# Side-chain changes in a minibinder against an acyl carrier protein

The target is an acyl carrier protein from Spirochaetales, a member of the family that carries growing acyl chains during fatty acid synthesis.

Target sequence: MSNNEVFEKVKAIIADKLAVDEDSITRDSSFVNDLKADSMDILDLVSGFEEEFDITIPDDKGRAFETVGEAVDYLATLI

The site is largely helical and strongly acidic. Target D38, D41, D44, E50, E51 and D59 supply negative charge, M40 and L43 form a hydrophobic patch, and S39 and S47 offer hydroxyl groups. The binder has 87 residues and faces this surface with its first two helices.

Starting design: SEEEEEEEAEKKFEKFMAFFEKERAKIRELLKKGGDDPKNKEKIIRIARRLLIQVEIVRPKVPHRPEYQKQLKEIEKELESILKAVQ

Predicted complex (target, then binder):
């Protein structure tokens, strides 16, 4: 799966779980600062990524993502 | 204030419950697909253990809500039963 294909799927998941406009999400969007995610939101997102891509994300890695692009790049290396 | 602290605790508990319900639904779906499949078992175990950690994080945040404490205990029992059954 290409990095861009991963990005499109990640955008859809973020929009759904955080109730934000999918078109407003960029690779540079910060989960905390731009998308206003709290710690439970981050866990919900990570769980959603794991399910969508059929992978396991270590807890320390999931907490380390600062931007959408970082999450996408990491996920793309696993798939 | 006490009123603000109680509202914040209620909000945190409700957010946890929403998350728990979604994750429990994932466990139920995995059991439906095949609870004996090692890949499904591994996912169920991971979800259940993650939820048990969240129960322990939430429990001290609602110390004066006996109804919430009862719900958390029931959730804990359910998750432990699931872990016992799939291991």
């Amino acid at each position: 799966m290409s990095n861009n294909e991963v990005f499109e799927k990640v955008k859809a998941i973020i929009a759904d779980k955080l109730a934000v406009d999918e078109d407003s999400i960029t690779r540079d969007s910060s989960f905390v600062n731009d998308l206003k995610a709290d710690s439970m939101d981050i866990l919900d997102l990570v769980s959603g990524f794991e399910e969508e891509f059929d992978i396991t994300i270590p807890d320390d890695k999931g907490r380390a993502f600062e931007t959408v692009g970082e999450a996408v790049d990491y996920l793309a290396t696993l798939i | 204030s006490e009123e603000e602290e109680e509202e914040e605790a209620e909000k945190k508990f409700e957010k946890f419950m929403a998350f728990f319900e979604k994750e429990r639904a994932k466990i139920r779906e995995l059991l439906k697909k095949g609870g004996d499949d090692p890949k499904n078992k591994e996912k169920i175990i991971r979800i259940a253990r993650r939820l048990l950690i969240q129960v322990e994080i939430v429990r001290p945040k609602v110390p004066h809500r006996p109804e919430y404490q009862k719900q958390l205990k029931e959730i804990e029992k359910e998750l432990e039963s699931i872990l016992k059954a799939v291991q």

All structures and binding changes described here are computational predictions, with no experimental confirmation. Each trial makes one mutation in the reference, the best design up to that point, which is initially the starting design.

## 1. E6A

Replacing E6 with alanine in binder helix 1 leaves predicted affinity essentially unchanged. Neither side chain makes a steady contact with the target. Removing a negative charge might seem useful against an acidic protein, but this position is probably too far from the interface to matter. The starting design remains the reference.

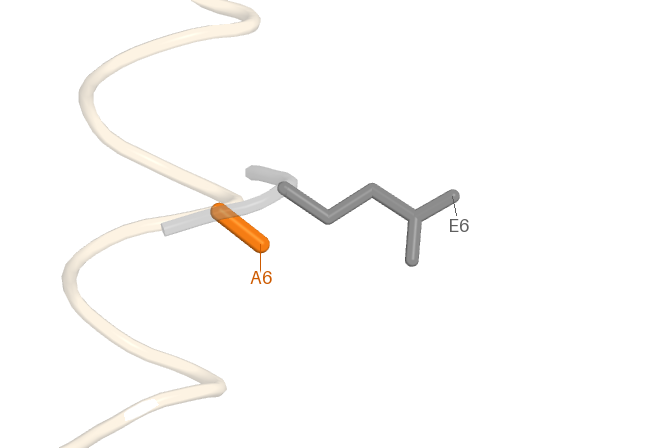
E6A has no target residue near enough to draw; in the close-ups, the old side chain is gray, the new one orange and target residues blue. Here and below, any dashes link polar atoms that lie close in one sampled model; the text counts only contacts that most of the models share.

## 2. K22P

With K22P in helix 1, predicted affinity decreases. The lysine forms a salt bridge with target D44, although it also lies near the like charge of target K17. Proline makes no steady contact. Binder E23 and K26 lose their hydrogen bonds to target S47, and binder F19 leaves target M40, while binder I53 gains packing on target L43. Proline lacks a backbone NH, so helix distortion may add to the cost of the lost charge. The mutation is discarded.

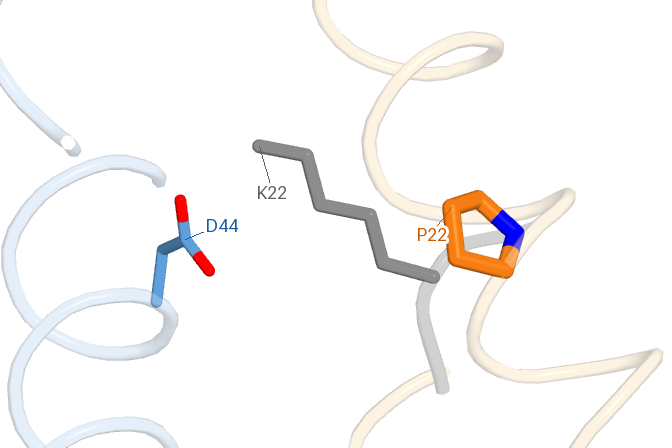
K22P is shown beside target D44.

## 3. V58A

V58A, in helix 2, is computed to be favorable. Neither valine nor alanine touches the target steadily, so direct contacts do not explain the gain. Alanine suits a helix better than β-branched valine does, and an indirect effect on the binder's fold is possible. The V58A design becomes the reference.

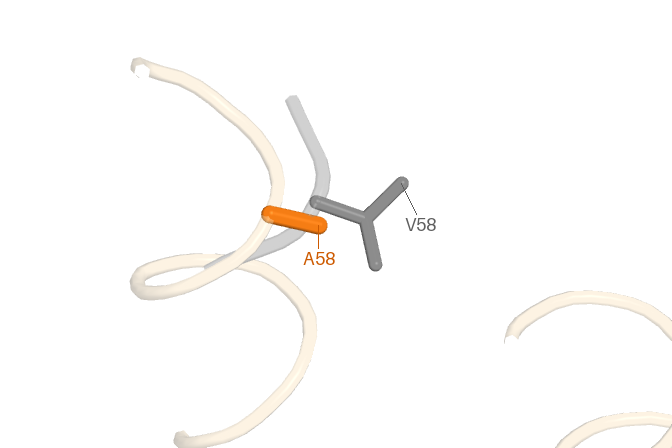
V58A is shown with no target residue close enough to draw.

## 4. K12Q

The helix 1 mutation K12Q has no appreciable effect on predicted affinity. The lysine has no steady partner on the target, and the glutamine only grazes target D38. The position appears to be peripheral, with little riding on its charge in this pose. The reference keeps K12.

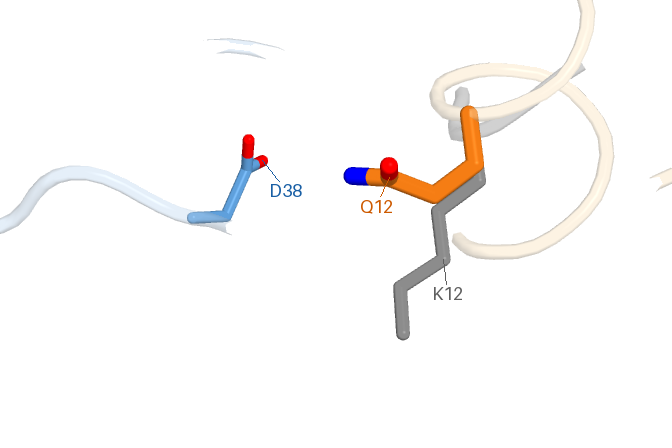
K12Q is shown near target D38.

## 5. I53L

Exchanging I53 for leucine in helix 2 is computed to be neutral. Neither residue holds a steady contact with the target. The two isomers have similar size and hydrophobicity, and moving the branch point seems to matter little here. The mutation is not carried forward.

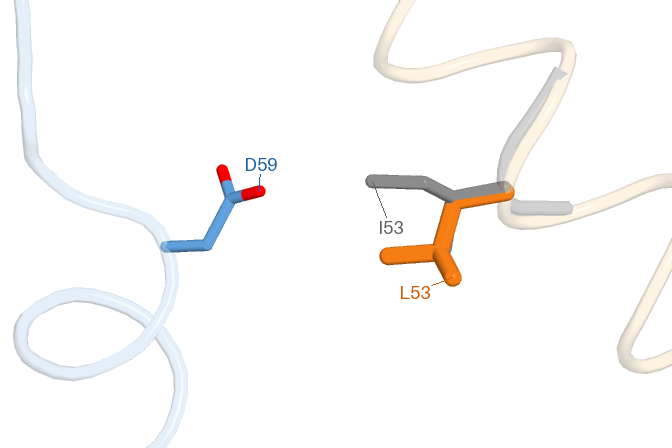
I53L is shown with target D59.

## 6. Q54N

Q54N, also in helix 2, is expected to reduce affinity sharply. In the reference, the glutamine lies against target L43, whereas the variant cannot be placed reliably on the target. Asparagine keeps the amide but is one methylene shorter and less suited to a helix. Keeping the functional group is evidently not enough, and its reach may matter as well. Q54 stays.

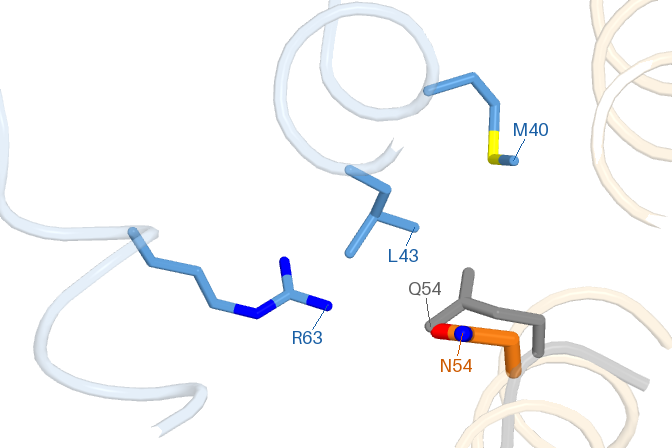
Q54N is shown with target M40, L43 and R63.

## 7. F19T

With F19T in helix 1, predicted affinity stays about the same. The phenylalanine packs against target M40, L43 and D44, while the small, polar threonine only brushes D44, and the binder shifts position.

The salt bridges from binder K15 to target D38 and from binder K22 to target D44 disappear, as does the hydrogen bond from binder E23 to target S47. In exchange, binder K12 pairs with target D38, binder K15 hydrogen-bonds to the backbone of target K17, and binder R50 hydrogen-bonds to target S47. These gains may offset the losses, and the aromatic ring appears dispensable. The reference is unchanged.

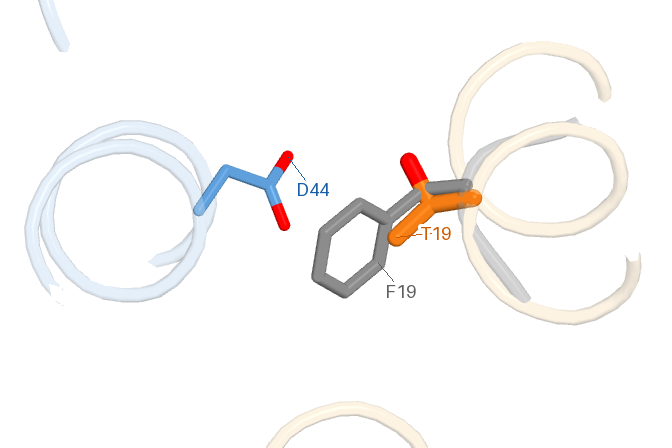
F19T is shown near target D44, with the old binder laid onto the new pose.

## 8. E23D

The modelled interface deteriorates greatly when E23 in helix 1 becomes aspartate. The glutamate accepts a hydrogen bond from target S47, and with aspartate no dependable binding pose emerges. Charge is conserved, which points to the shorter reach or weaker helix preference of aspartate. Loss of the hydrogen bond alone is an unlikely explanation, since F19T also loses it without a net cost. E23 is retained.

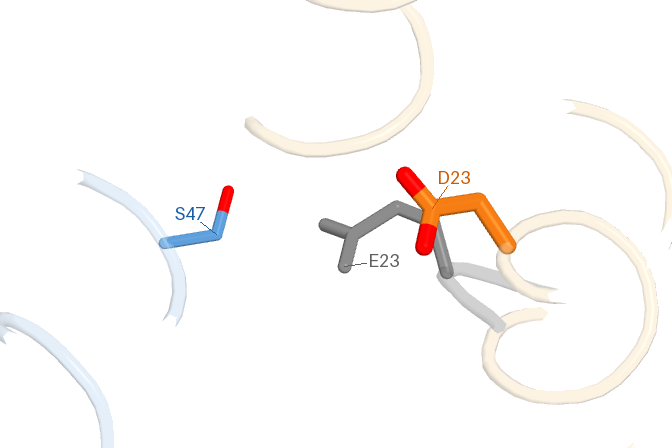
E23D is shown beside target S47.

## 9. Q54I

Q54I in helix 2 is computed to be strongly unfavorable. Isoleucine keeps the glutamine's contact with target L43 and adds target M40. Binder I57 also settles against target S39, and binder R50 gains a hydrogen bond to target S47.

Helix 1, however, loses contacts: binder F19 with target L43, binder K22 with target D44, and binder E23 with target S47. A branched hydrophobic residue can touch the patch from here, but apparently seats the binder less well than glutamine does. The mutation is dropped.

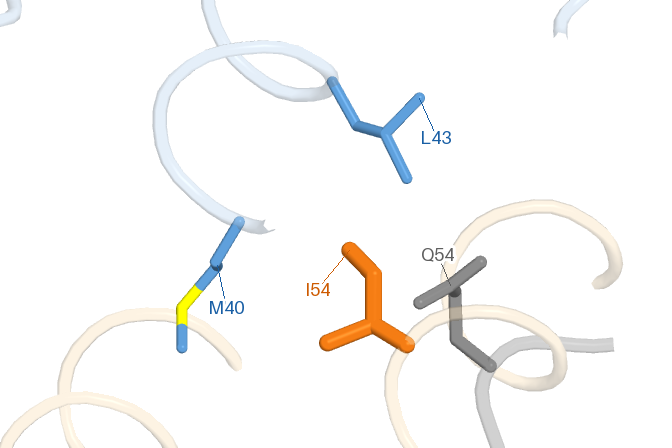
Q54I is shown against target M40 and L43.

## 10. K26Y

Predicted affinity decreases steeply with K26Y in helix 1. The lysine hydrogen-bonds to target S47 and both packs against target E51 and forms a salt bridge with it. Tyrosine preserves only the packing, and a new hydrogen bond from binder R50 to target S47 does not compensate. The positively charged tip of lysine probably matters more here than surface contact alone. The reference keeps K26.

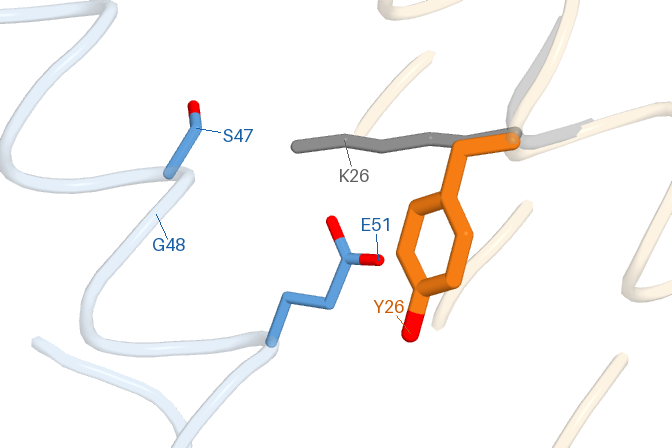
K26Y is shown with target S47, G48 and E51.

## 11. K15L

Leucine in place of K15, in helix 1, is expected to reduce affinity substantially. In the reference, the lysine rests on target D38 and M40 and forms salt bridges with target D38 and D41. The variant's placement on the target is uncertain. Leucine is helix-compatible and could in principle pack against methionine, but it offers nothing to the aspartates, so lost charge pairing is the likely cause. The mutation is not adopted.

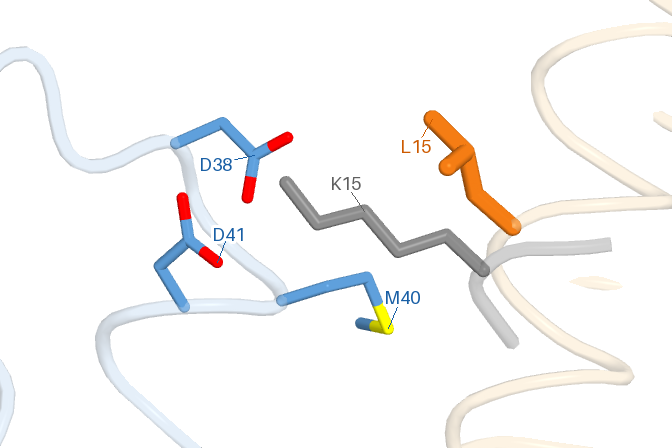
K15L is shown with target D38, M40 and D41.

## 12. Q54F

Q54F in helix 2 causes a large decrease in predicted affinity. The ring contacts target M40 in addition to L43, and binder I57 gains packing on target S39. Meanwhile, binder F19 loses both target M40 and L43, and binder K22 loses its salt bridge to target D44. The new ring may compete with F19 for the same small patch. Together with Q54N and Q54I, this suggests that the position needs both the length and the polar end of glutamine, which is retained.

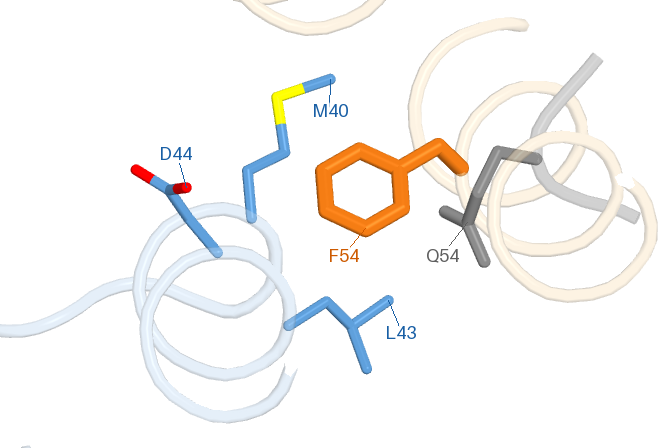
Q54F is shown with target M40, L43 and D44.

## 13. K22R

The modelled interface is about as good with K22R in helix 1 as without it. Arginine reproduces both the salt bridge to target D44 and the proximity to target K17. Binder E23 now also sits near the like charge of target D44. In contrast to proline, either long basic residue seems to serve at this position. The reference keeps its lysine.

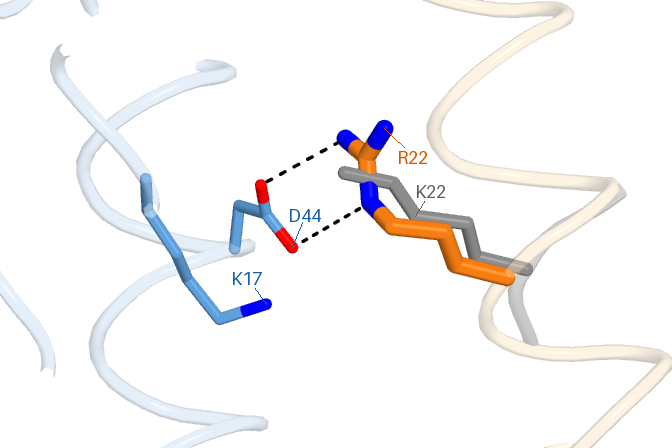
K22R is shown with target K17 and D44.

## 14. K26F

Phenylalanine at position 26 of helix 1 is computed to be highly unfavorable. The lysine's links to target S47 and E51 give way to a complex with no well-defined pose. Phenylalanine can supply neither a salt bridge nor a side-chain hydrogen bond, and the result agrees with K26Y in suggesting that a ring suits this polar spot poorly. The reference stands.

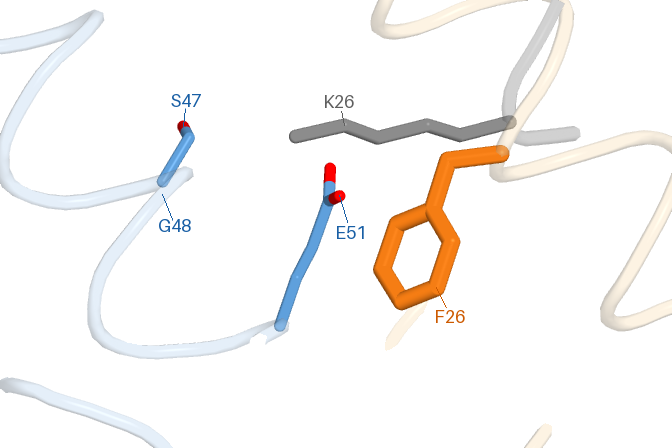
K26F is shown with target S47, G48 and E51.

## 15. K26G

K26G is expected to reduce affinity severely. Glycine removes the side chain that reaches target S47 and E51, and no trustworthy pose is obtained. It may also loosen helix 1. Because a tiny residue and bulky ones are all unfavorable here, loss of the lysine's charged, hydrogen-bonding tip is a simpler explanation than crowding. K26 again stays.

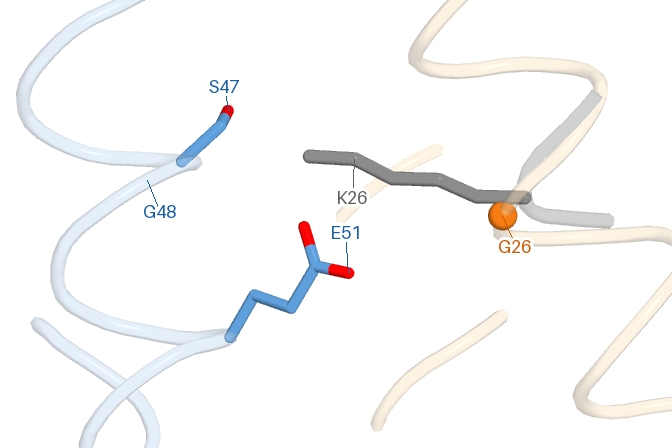
K26G is shown with target S47, G48 and E51.

## 16. R50T

With R50T in helix 2, the modelled interface deteriorates markedly. The arginine lies along target L43 and forms salt bridges with target E50 and D59. Threonine makes no steady contact, and binder K26 also loses its packing on target E51. A short, neutral side chain presumably cannot span the gap or complement these carboxylates. The mutation is discarded.

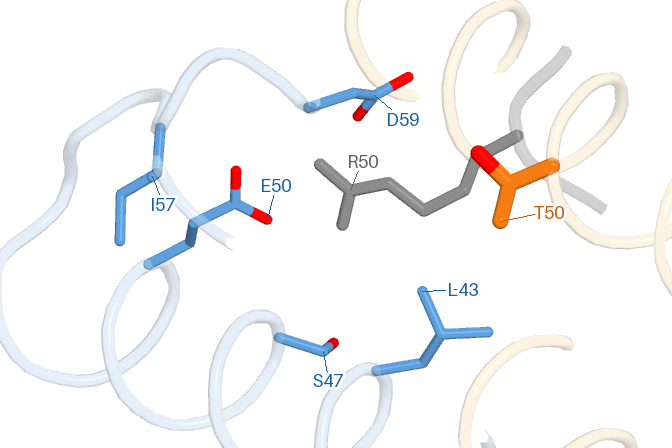
R50T is shown with target L43, S47, E50, I57 and D59.

## 17. K15P

Predicted affinity decreases drastically for K15P in helix 1. The lysine's salt bridges to target D38 and D41 are no longer possible, and the variant has no reliable docked arrangement. Proline may disrupt the helix, but the similar result with leucine suggests that losing the lysine is sufficient. The reference retains K15.

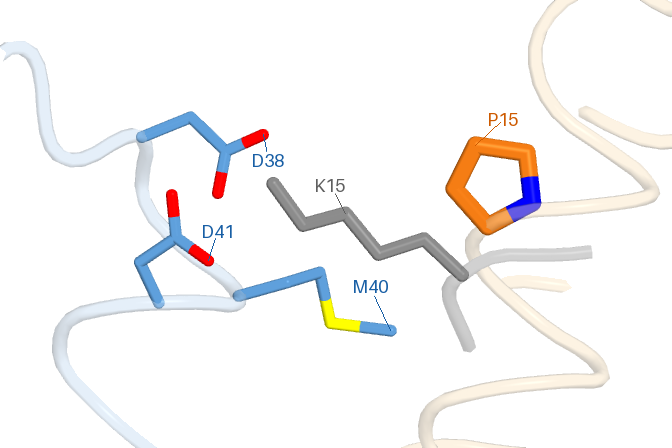
K15P is shown with target D38, M40 and D41.

## 18. R50F

R50F in helix 2 is computed to be very unfavorable. The arginine engages target L43, E50 and D59, whereas the position of the variant on the target is unresolved. Phenylalanine provides bulk that could suit the leucine, but no charge for the acids. Taken with R50T, this implies a need for a long, positive side chain. R50 is kept.

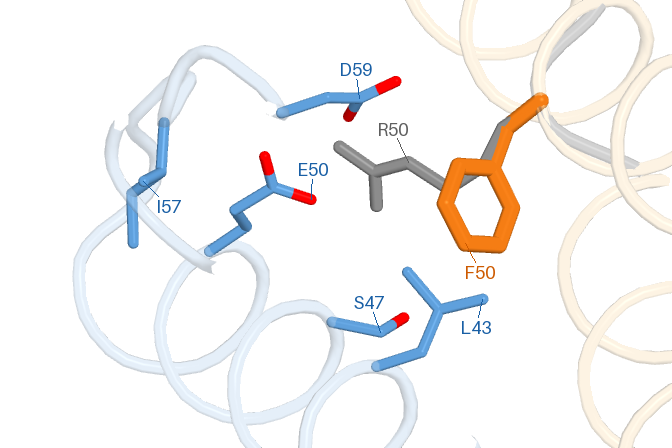
R50F is shown with target L43, S47, E50, I57 and D59, with the variant laid onto the earlier design's pose.

## 19. F19I

With F19I in helix 1, predicted affinity increases greatly. Isoleucine keeps the phenylalanine's packing on target M40 and D44 but gives up target L43, against which binder E23 now packs. Binder R50 gains a hydrogen bond to the backbone of target I57. The gain comes even though binder E23 approaches the like charge of target D44, binder K26 stops packing on target E51, and binder K43 loses its salt bridge to target D54.

A compact hydrophobic residue may let neighboring side chains settle better than the ring does, while preserving packing that threonine cannot supply. This design becomes the reference.

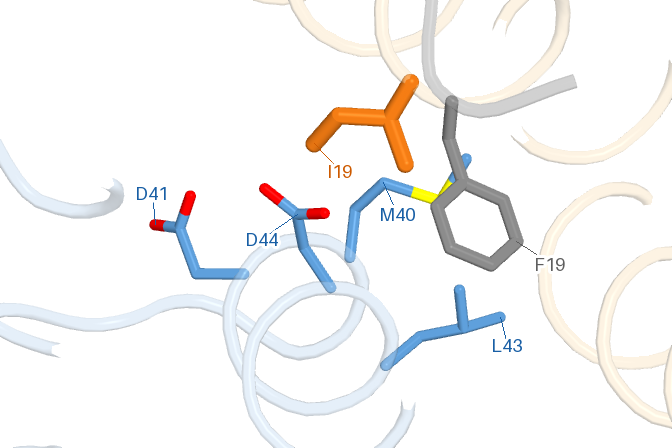
F19I is shown with target M40, D41, L43 and D44.

## The resulting design

The best design overall carries V58A and F19I. Its interface is modelled with confidence, and its predicted affinity is far higher than that of the starting design.

Final design: SEEEEEEEAEKKFEKFMAIFEKERAKIRELLKKGGDDPKNKEKIIRIARRLLIQVEIARPKVPHRPEYQKQLKEIEKELESILKAVQ

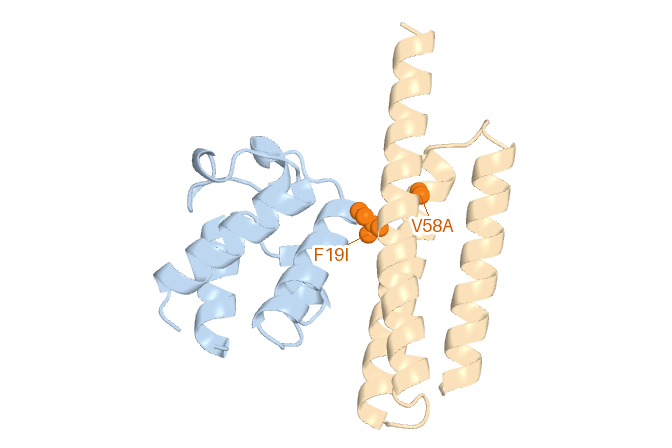
The final complex is shown with the target in pale blue, the binder in pale orange and the side chains that differ from the start as orange spheres.

## What this target favors in a binder

The predictions favor long, basic side chains facing the target's acids. Binder K15 pairs with target D38 and D41, binder K26 with target E51, and binder R50 with target E50 and D59. Every uncharged replacement tried at these positions is computed to be strongly unfavorable. Binder position 22 accepts lysine or arginine opposite target D44. Binder R46 also pairs with target E50 and hydrogen-bonds to target T56, though its importance is untested.

Around target M40 and L43, the models favor fit over bulk. Isoleucine is the best residue tried at binder position 19, and it shares target M40 with binder F16. Binder Q54 packs on the patch and, in the final model, hydrogen-bonds to target S39 and the backbone of target M40. Binder E23 lies on target L43 while reaching target S47. Away from the interface, alanine is preferred to valine at binder position 58, for reasons the contacts do not reveal.

The changes to avoid, according to these predictions, are shortening binder E23 or Q54, making Q54 hydrophobic, removing the charge of K15, K26 or R50, and placing proline at the contact positions of helix 1.